Substitutions in a minibinder against an ArnR1-like winged helix-turn-helix protein

The target is an ArnR1-like winged helix-turn-helix domain-containing protein.

Target sequence: MFKRGGVEKFLLTFIRYNARELPQHKIIDFAGSGSFYQNVEHLKRLGLIEETVCFSEEKGVRVKCVRLTDKGVQVVERLRELRELVFGRPL

Starting binder sequence: MERGESAGERERRRRLRIEIRRKLLEYLEEIPDPVVRMVLEDFVGNFIKELENNSVEELEEILEELEQ

Predicted starting complex, target first:
């Protein structure tokens, strides 16, 4: 079902919400729990993300969050550009 | 379109996908970080697979955009 599409969908969440840091639940809602849990450790190991705690305005409390590292930002920005060139629009 | 694809049309689509891949990889050449480049190269491979069923006309449009 998902070969490598889970990683792409995970990272596209940051484009969807125009953010460098997101509550984990937003990534799960967008990309699916399978895509999230299957890829979070790999993306951390590659140095693209880190796990944090941040305030969720939706939930009104501090929650588990994911933040893009500088390398993660480079990947996400280039991913957006590539998708625009190939498919005309991200998402 | 319900028309079958000729061998010539299939070959032209294959050549266009190869050229699109080449142009996308050229886009990545300026990226100095090898991890960032490696991840994006993997996404390029996936994009080419997603284009497997695109028409000649659609592929030509993509290539024109990449050449701008």
């Amino acid at each position: 079902m998902f070969k490598r599409g889970g990683v792409e969908k995970f990272l596209l969440t940051f484009i969807r919400y125009n953010a460098r840091e997101l509550p984990q639940h937003k990534i799960i809602d967008f990309a699916g729990s399978g895509s999230f849990y299957q890829n979070v450790e790999h993306l951390k190991r590659l140095g693209l993300i880190e796990e944090t705690v941040c305030f969720s305005e939706e939930k009104g409390v501090r929650v588990k969050c994911v933040r893009l590292t500088d390398k993660g930002v480079q990947v996400v920005e280039r991913l957006r550009e590539l998708r625009e060139l190939v498919f005309g629009r991200p998402l | 379109m319900e028309r079958g694809e000729s061998a010539g049309e299939r070959e032209r689509r294959r050549r266009l996908r190869i050229e699109i891949r080449r142009k996308l990889l050229e886009y990545l050449e300026e990226i100095p970080d090898p991890v960032v480049r490696m991840v994006l190269e993997d996404f390029v491979g996936n994009f080419i697979k997603e284009l497997e069923n695109n028409s000649v006309e659609e592929l030509e449009e993509i290539l024109e955009e990449l050449e701008q």

Every structure and binding outcome described here is a computational prediction, not a measurement.

The first mutant is G45D+E65T, with the starting binder as the reference. G45, in the binder's second helix, has no steady target contact, and E65, in the third, grazes target L85. This variant is predicted to be better able to bind and becomes the reference. D45 and T65 add no contacts, so the gain has no clear explanation, although binder L28 now packs against target L82.

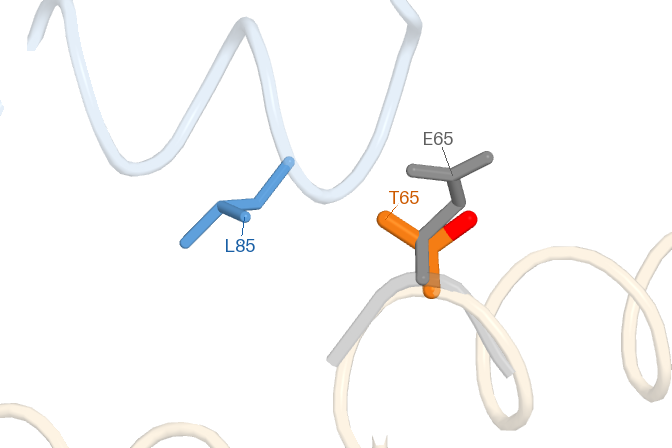
E65T beside target L85, with the old side chain gray, the new one orange and target residues blue. Only one of the repeated predictions is pictured each time, with dashes for its possible hydrogen bonds; a bond that most other predictions lack is treated as absent in the text.

In D33R+L40N, the binder changes at a loop aspartate that forms a salt bridge with target K71 and a second-helix leucine that rests on target V75 and R78. Predicted affinity falls far below the reference, and no reliable bound arrangement emerges. Arginine may repel K71, while asparagine probably suits the hydrophobic surface poorly.

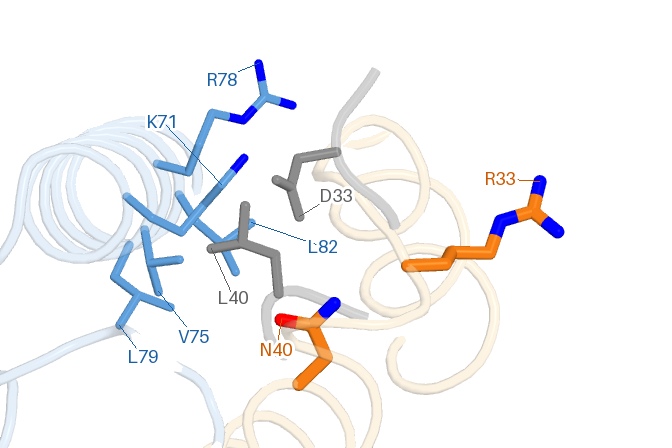
L40N+D33R with target K71, V75, R78, L79 and L82.

L24Q+Y27V alters the binder's first helix, where L24 contacts target V86, and Y27 hydrogen-bonds to target E81 while lying against L82 and L85. Were the binder to take on both, the expected result would be a large loss of binding. Q24 now meets target L82 and V27 meets R78. A polar glutamine and a short valine probably cover this hydrophobic patch poorly, and valine cannot supply the hydrogen bond.

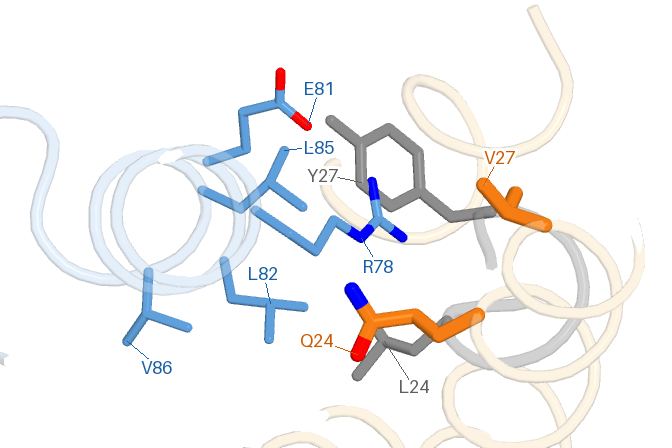
Y27V+L24Q with target R78, E81, L82, L85 and V86.

L24A+M38F replaces the same leucine on target V86, plus a second-helix methionine that brushes target L46. Judged against the reference, it confers greatly diminished predicted binding. A24 only skims target L82, and F38 finds no steady partner. Losing the leucine's packing is a likely cause, though its partner substitution may contribute.

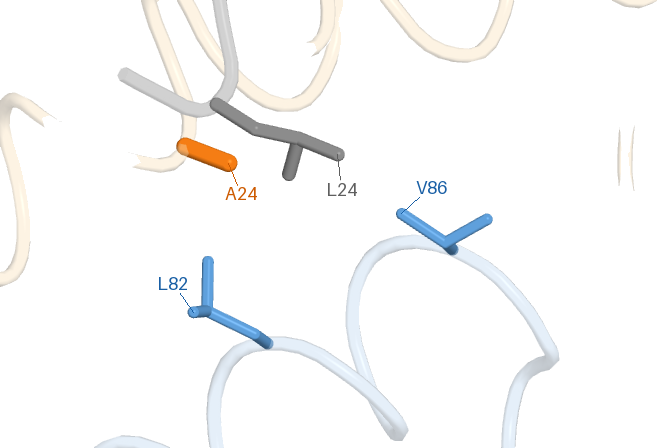
L24A with target L82 and V86.

E30Q+I62S changes a loop glutamate paired with target R78 and a third-helix isoleucine lightly touching target L85 and V86. With these in place, the binder is modelled to bind about the same, and the reference stays. Q30 loses the salt bridge, but S62 hydrogen-bonds to the backbone of target V86, and binder Y27 gains a hydrogen bond to R78. The salt bridge may be dispensable, or these gains may offset it.

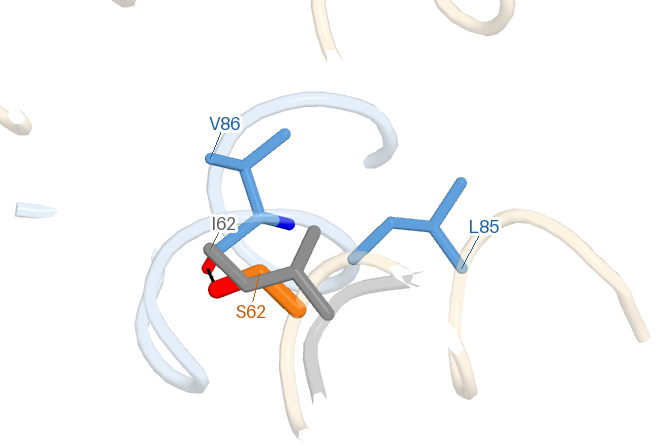
I62S with target L85 and V86.

E50L+L51G falls late in the binder's second helix. E50 lies against target F87, near the like-charged E8, and L51 contacts target V86. The pair seems, in the prediction, to diminish affinity sharply. Neither new residue keeps a steady contact. Any relief of charge repulsion is probably outweighed by lost packing, and glycine may also loosen the helix.

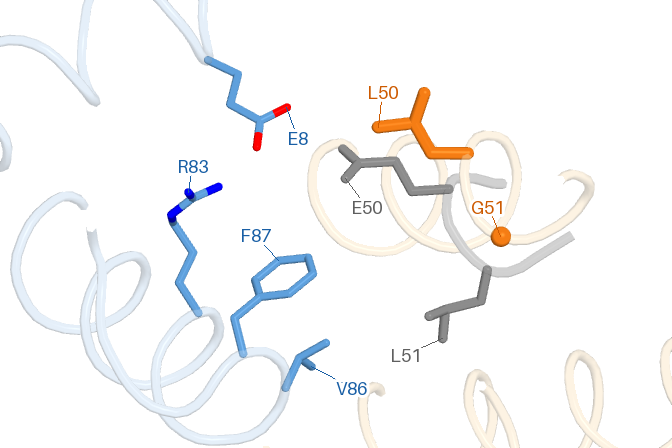
E50L+L51G with target E8, R83, V86 and F87.

D33R+D42N replaces the aspartate paired with target K71 and a second-helix aspartate that grazes target F2. This variant is predicted to be less able to bind. R33 still touches K71 but cannot form the salt bridge, and N42 packs on F2. Binder N46 gains hydrogen bonds to target E8 and the R4 backbone, apparently too little to compensate for putting two positive charges together.

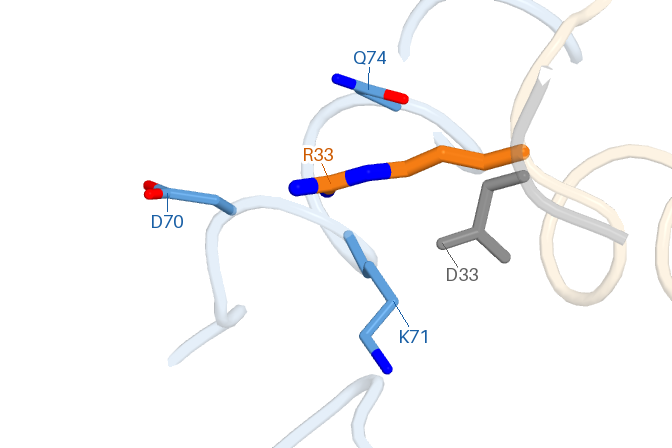
D33R with target D70, K71 and Q74.

D33N+F47L again changes the partner of target K71, along with a second-helix phenylalanine set against target L79, L82, R83 and F87. Computed affinity declines from the reference. Neutral N33 only brushes target K71 and Q74, and L47 no longer reaches L79. Either loss could matter, but the result fits a preference for negative charge at binder position 33.

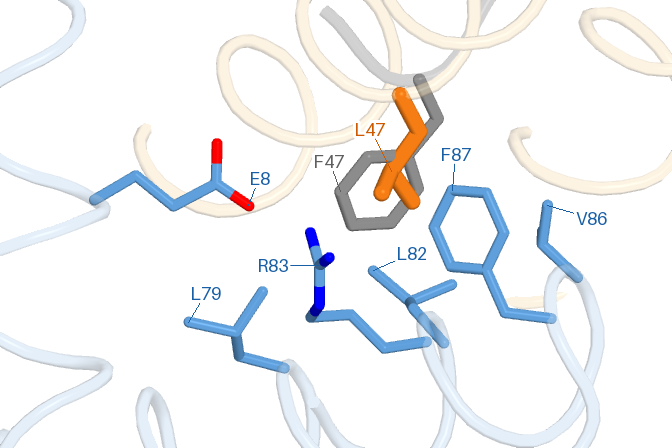
F47L with target E8, L79, L82, R83, V86 and F87.

I31W+F47I combines a loop position resting on target R78 with the phenylalanine that contacts target L79, L82, R83 and F87. Taking on both would bring a large predicted loss of binding. W31 spreads onto target Q74, which binder V36 stops touching, and I47 trades target L79 for V86. Tryptophan may crowd the loop, but this pair cannot separate the two effects.

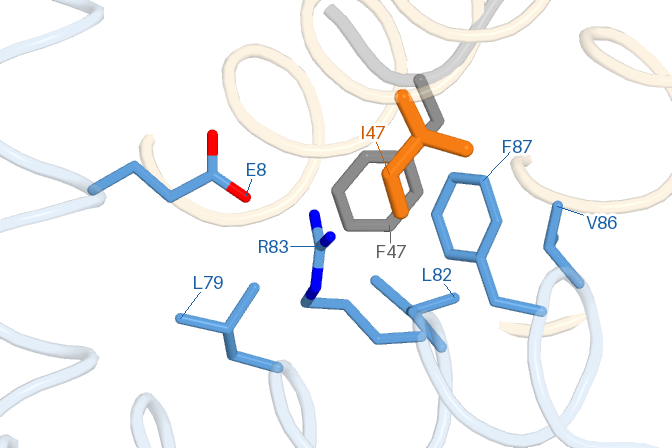
F47I with target E8, L79, L82, R83, V86 and F87.

F43I+F47A removes both aromatic rings from the binder's second helix. F43 contacts target V7, E8, L11 and L79, while F47 covers L79, L82, R83 and F87. Against the reference, the mutant confers diminished predicted binding. I43 keeps only E8 and L79, and A47 only F87, suggesting that together they leave this largely hydrophobic surface underfilled.

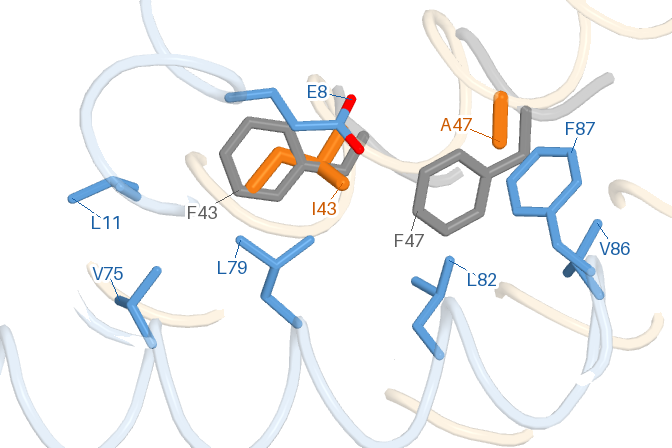
F43I+F47A with target E8, L11, V75, L79, L82, V86 and F87.

V36L+I62M changes a second-helix valine nestled against target K71, Q74 and V75, and the isoleucine that skims target L85 and V86. With these in place, the binder is expected to bind far worse. No dependable complex is modelled, so there are no new contacts to inspect. Leucine may be too long for the valine's space, though methionine could share the blame.

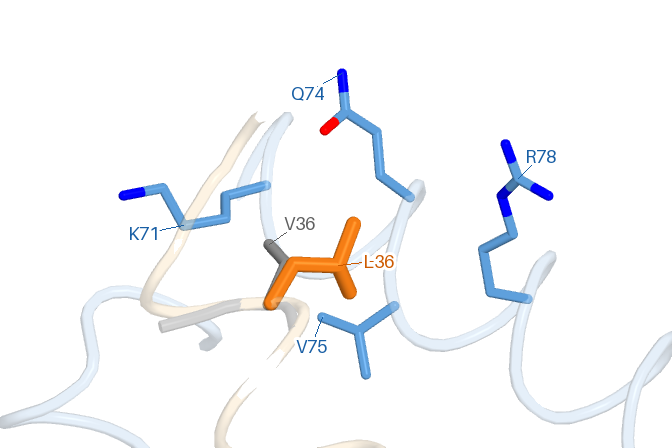
V36L with target K71, Q74, V75 and R78.

D33G+V35A sits where the binder's loop enters the second helix, with D33 paired to target K71 and V35 against target L46. It appears to diminish predicted affinity greatly, and the binder's placement becomes uncertain. Plausibly it gives up a salt bridge and a hydrophobic contact while making the loop more flexible.

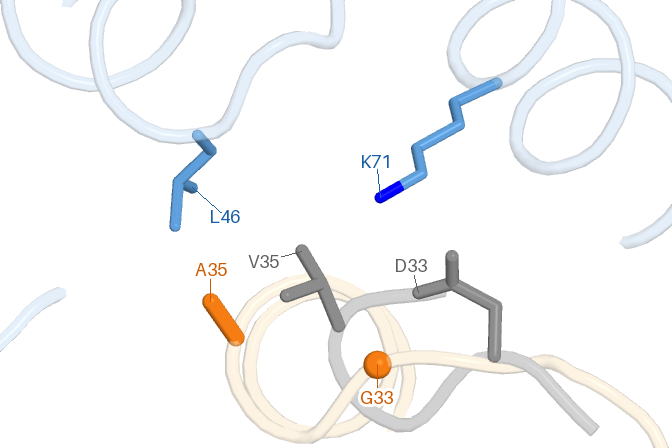
V35A+D33G with target L46 and K71.

E30D+F47I changes the glutamate paired with target R78 and the phenylalanine on target L79, L82, R83 and F87. This variant is predicted to be better able to bind and becomes the reference, retaining G45D+E65T. D30 keeps the salt bridge, and I47 packs on target L82, V86 and F87. Binder L24 gains contact with target L82, while binder Y27 adds a backbone hydrogen bond to R78 and packing on E81. The shorter side chains may let the first helix settle closer. Neither can take sole credit, but I31W now looks the likelier culprit in I31W+F47I.

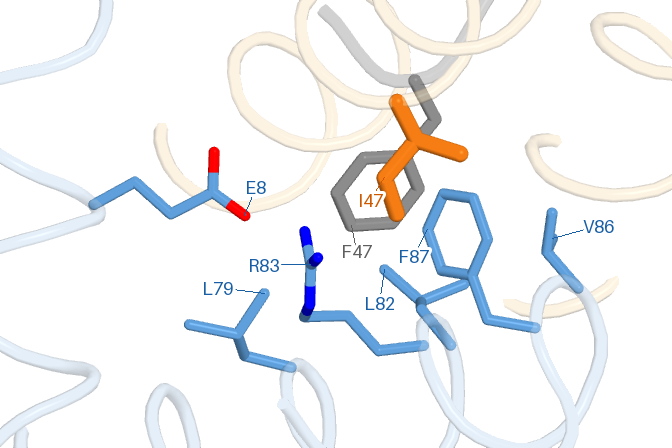
F47I with target E8, L79, L82, R83, V86 and F87.

L40Y+L66I replaces the binder leucine on target V75, R78 and L79, and a third-helix leucine on target L85. Modelled affinity drops steeply from the reference. I66 keeps its contact, but Y40 shifts to target L82, and binder Y27 loses its backbone hydrogen bond and packing on target E81 and L85. The bulky ring probably disturbs the neighboring helix's fit.

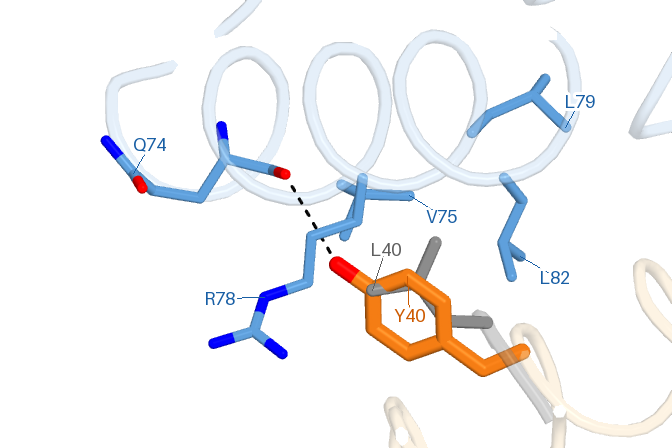
L40Y with target Q74, V75, R78, L79 and L82.

V39L+E50D alters the second helix, where V39 touches target L48, and E50 now forms a salt bridge with target R83 while lying on F87. Were the binder to adopt both, a loss of binding would be expected. L39 moves to target F2 and V75, which binder L40 no longer touches, and D50 scarcely reaches R83 or F87. Leucine may intrude on its neighbor, and aspartate looks too short.

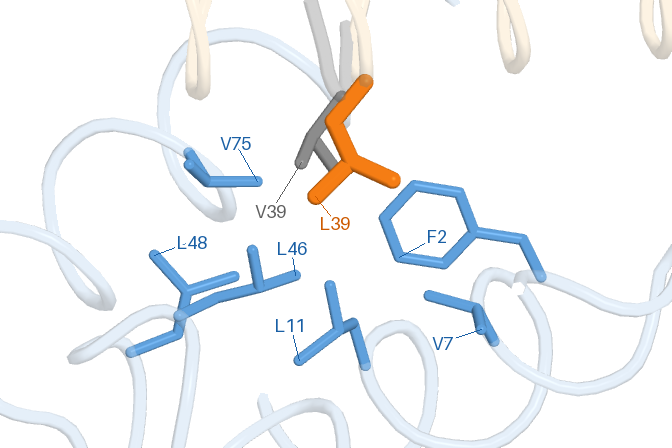
V39L with target F2, V7, L11, L46, L48 and V75.

L24F+L28D changes two first-helix leucines that contact target L82, with L24 also touching V86. Judged against the reference, it confers much weaker predicted binding. F24 keeps both contacts, but D28 has no steady partner, and binder D30 and I31 lose their hold on target R78. A charge beside the hydrophobic patch is probably costly, and the larger ring may also shift the helix.

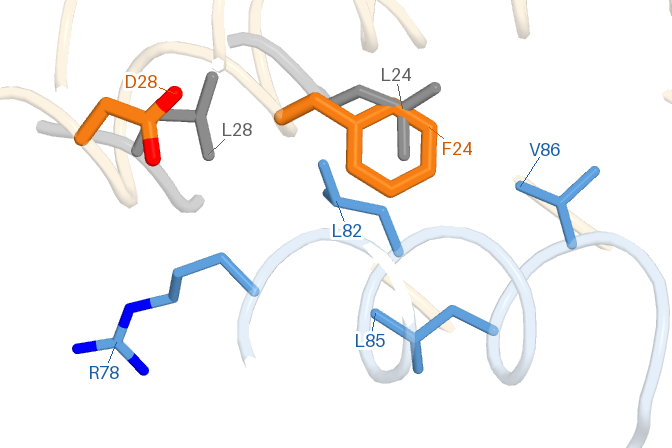
L24F+L28D with target R78, L82, L85 and V86.

V36I+E50I replaces the valine on target K71, Q74 and V75, and the glutamate on target R83 and F87. With these in place, the binder is predicted to bind worse. I36 retains the valine's contacts, although binder D33 stops packing on K71. I50 still touches F87 but cannot pair with R83. The missing salt bridge and extra bulk at position 36 are both plausible causes.

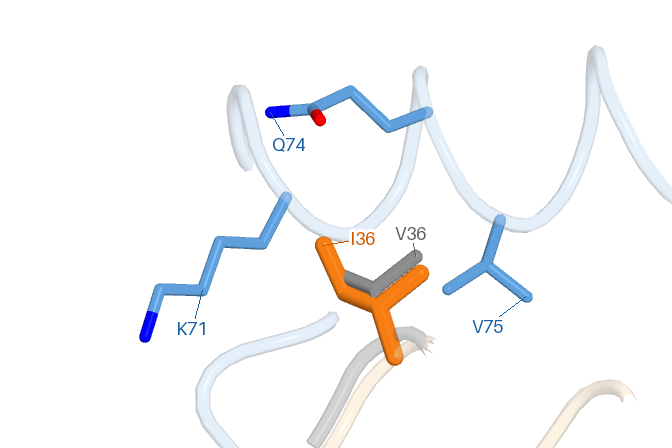
V36I with target K71, Q74 and V75.

R3D+F43L changes an arginine near the binder's N-terminus, without steady target contact, and the phenylalanine on target V7, E8, L11, V75 and L79. It seems to leave predicted affinity about intact, and the reference stays. D3 remains uninvolved, L43 keeps E8 and L79, and binder I47 gains target R83. The ring may be unnecessary if a sizeable hydrophobic side chain remains.

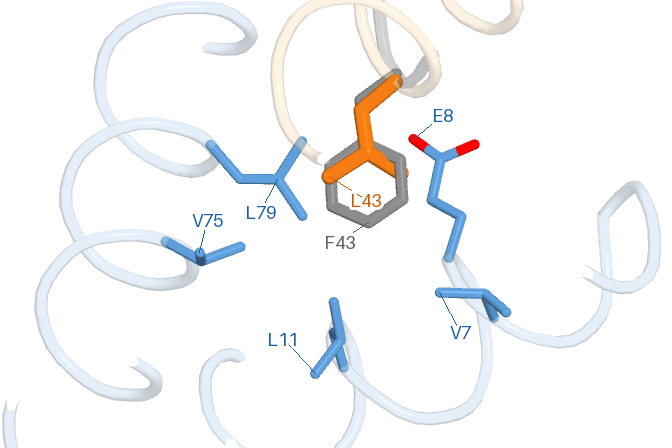
F43L with target V7, E8, L11, V75 and L79.

The best design overall carries E30D+G45D+F47I+E65T. It is predicted to bind far better than the starting binder, with a confidently modelled interface.

Final binder sequence: MERGESAGERERRRRLRIEIRRKLLEYLEDIPDPVVRMVLEDFVDNIIKELENNSVEELEEILETLEQ

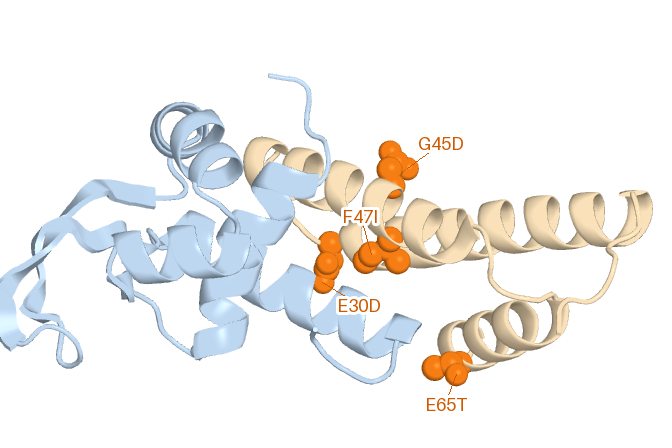
The whole final complex, with the target pale blue, the binder pale orange and the substituted side chains as orange spheres.

Because substitutions came in pairs, preferences at single positions remain inferences. The predictions favor well-fitted hydrophobic side chains along the target helix bearing V75, L79, L82, L85 and V86, and on neighboring F87. On the binder, that means leucine at 24, 28, 40 and 51, tyrosine at 27, isoleucine at 31 and 47, and valine at 36. Valines at 35 and 39 cover target L46 and L48, while position 43 appears to accept phenylalanine or leucine.

Around this core, the predictions favor acidic binder residues facing the target's positive charges: aspartate at 33 for K71, glutamate at 50 for R83 and, less strictly, aspartate at 30 for R78. They disfavor removing or reversing the charge at 33, putting polar or tiny residues in the hydrophobic core, and adding bulk at 31, 36, 39 or 40.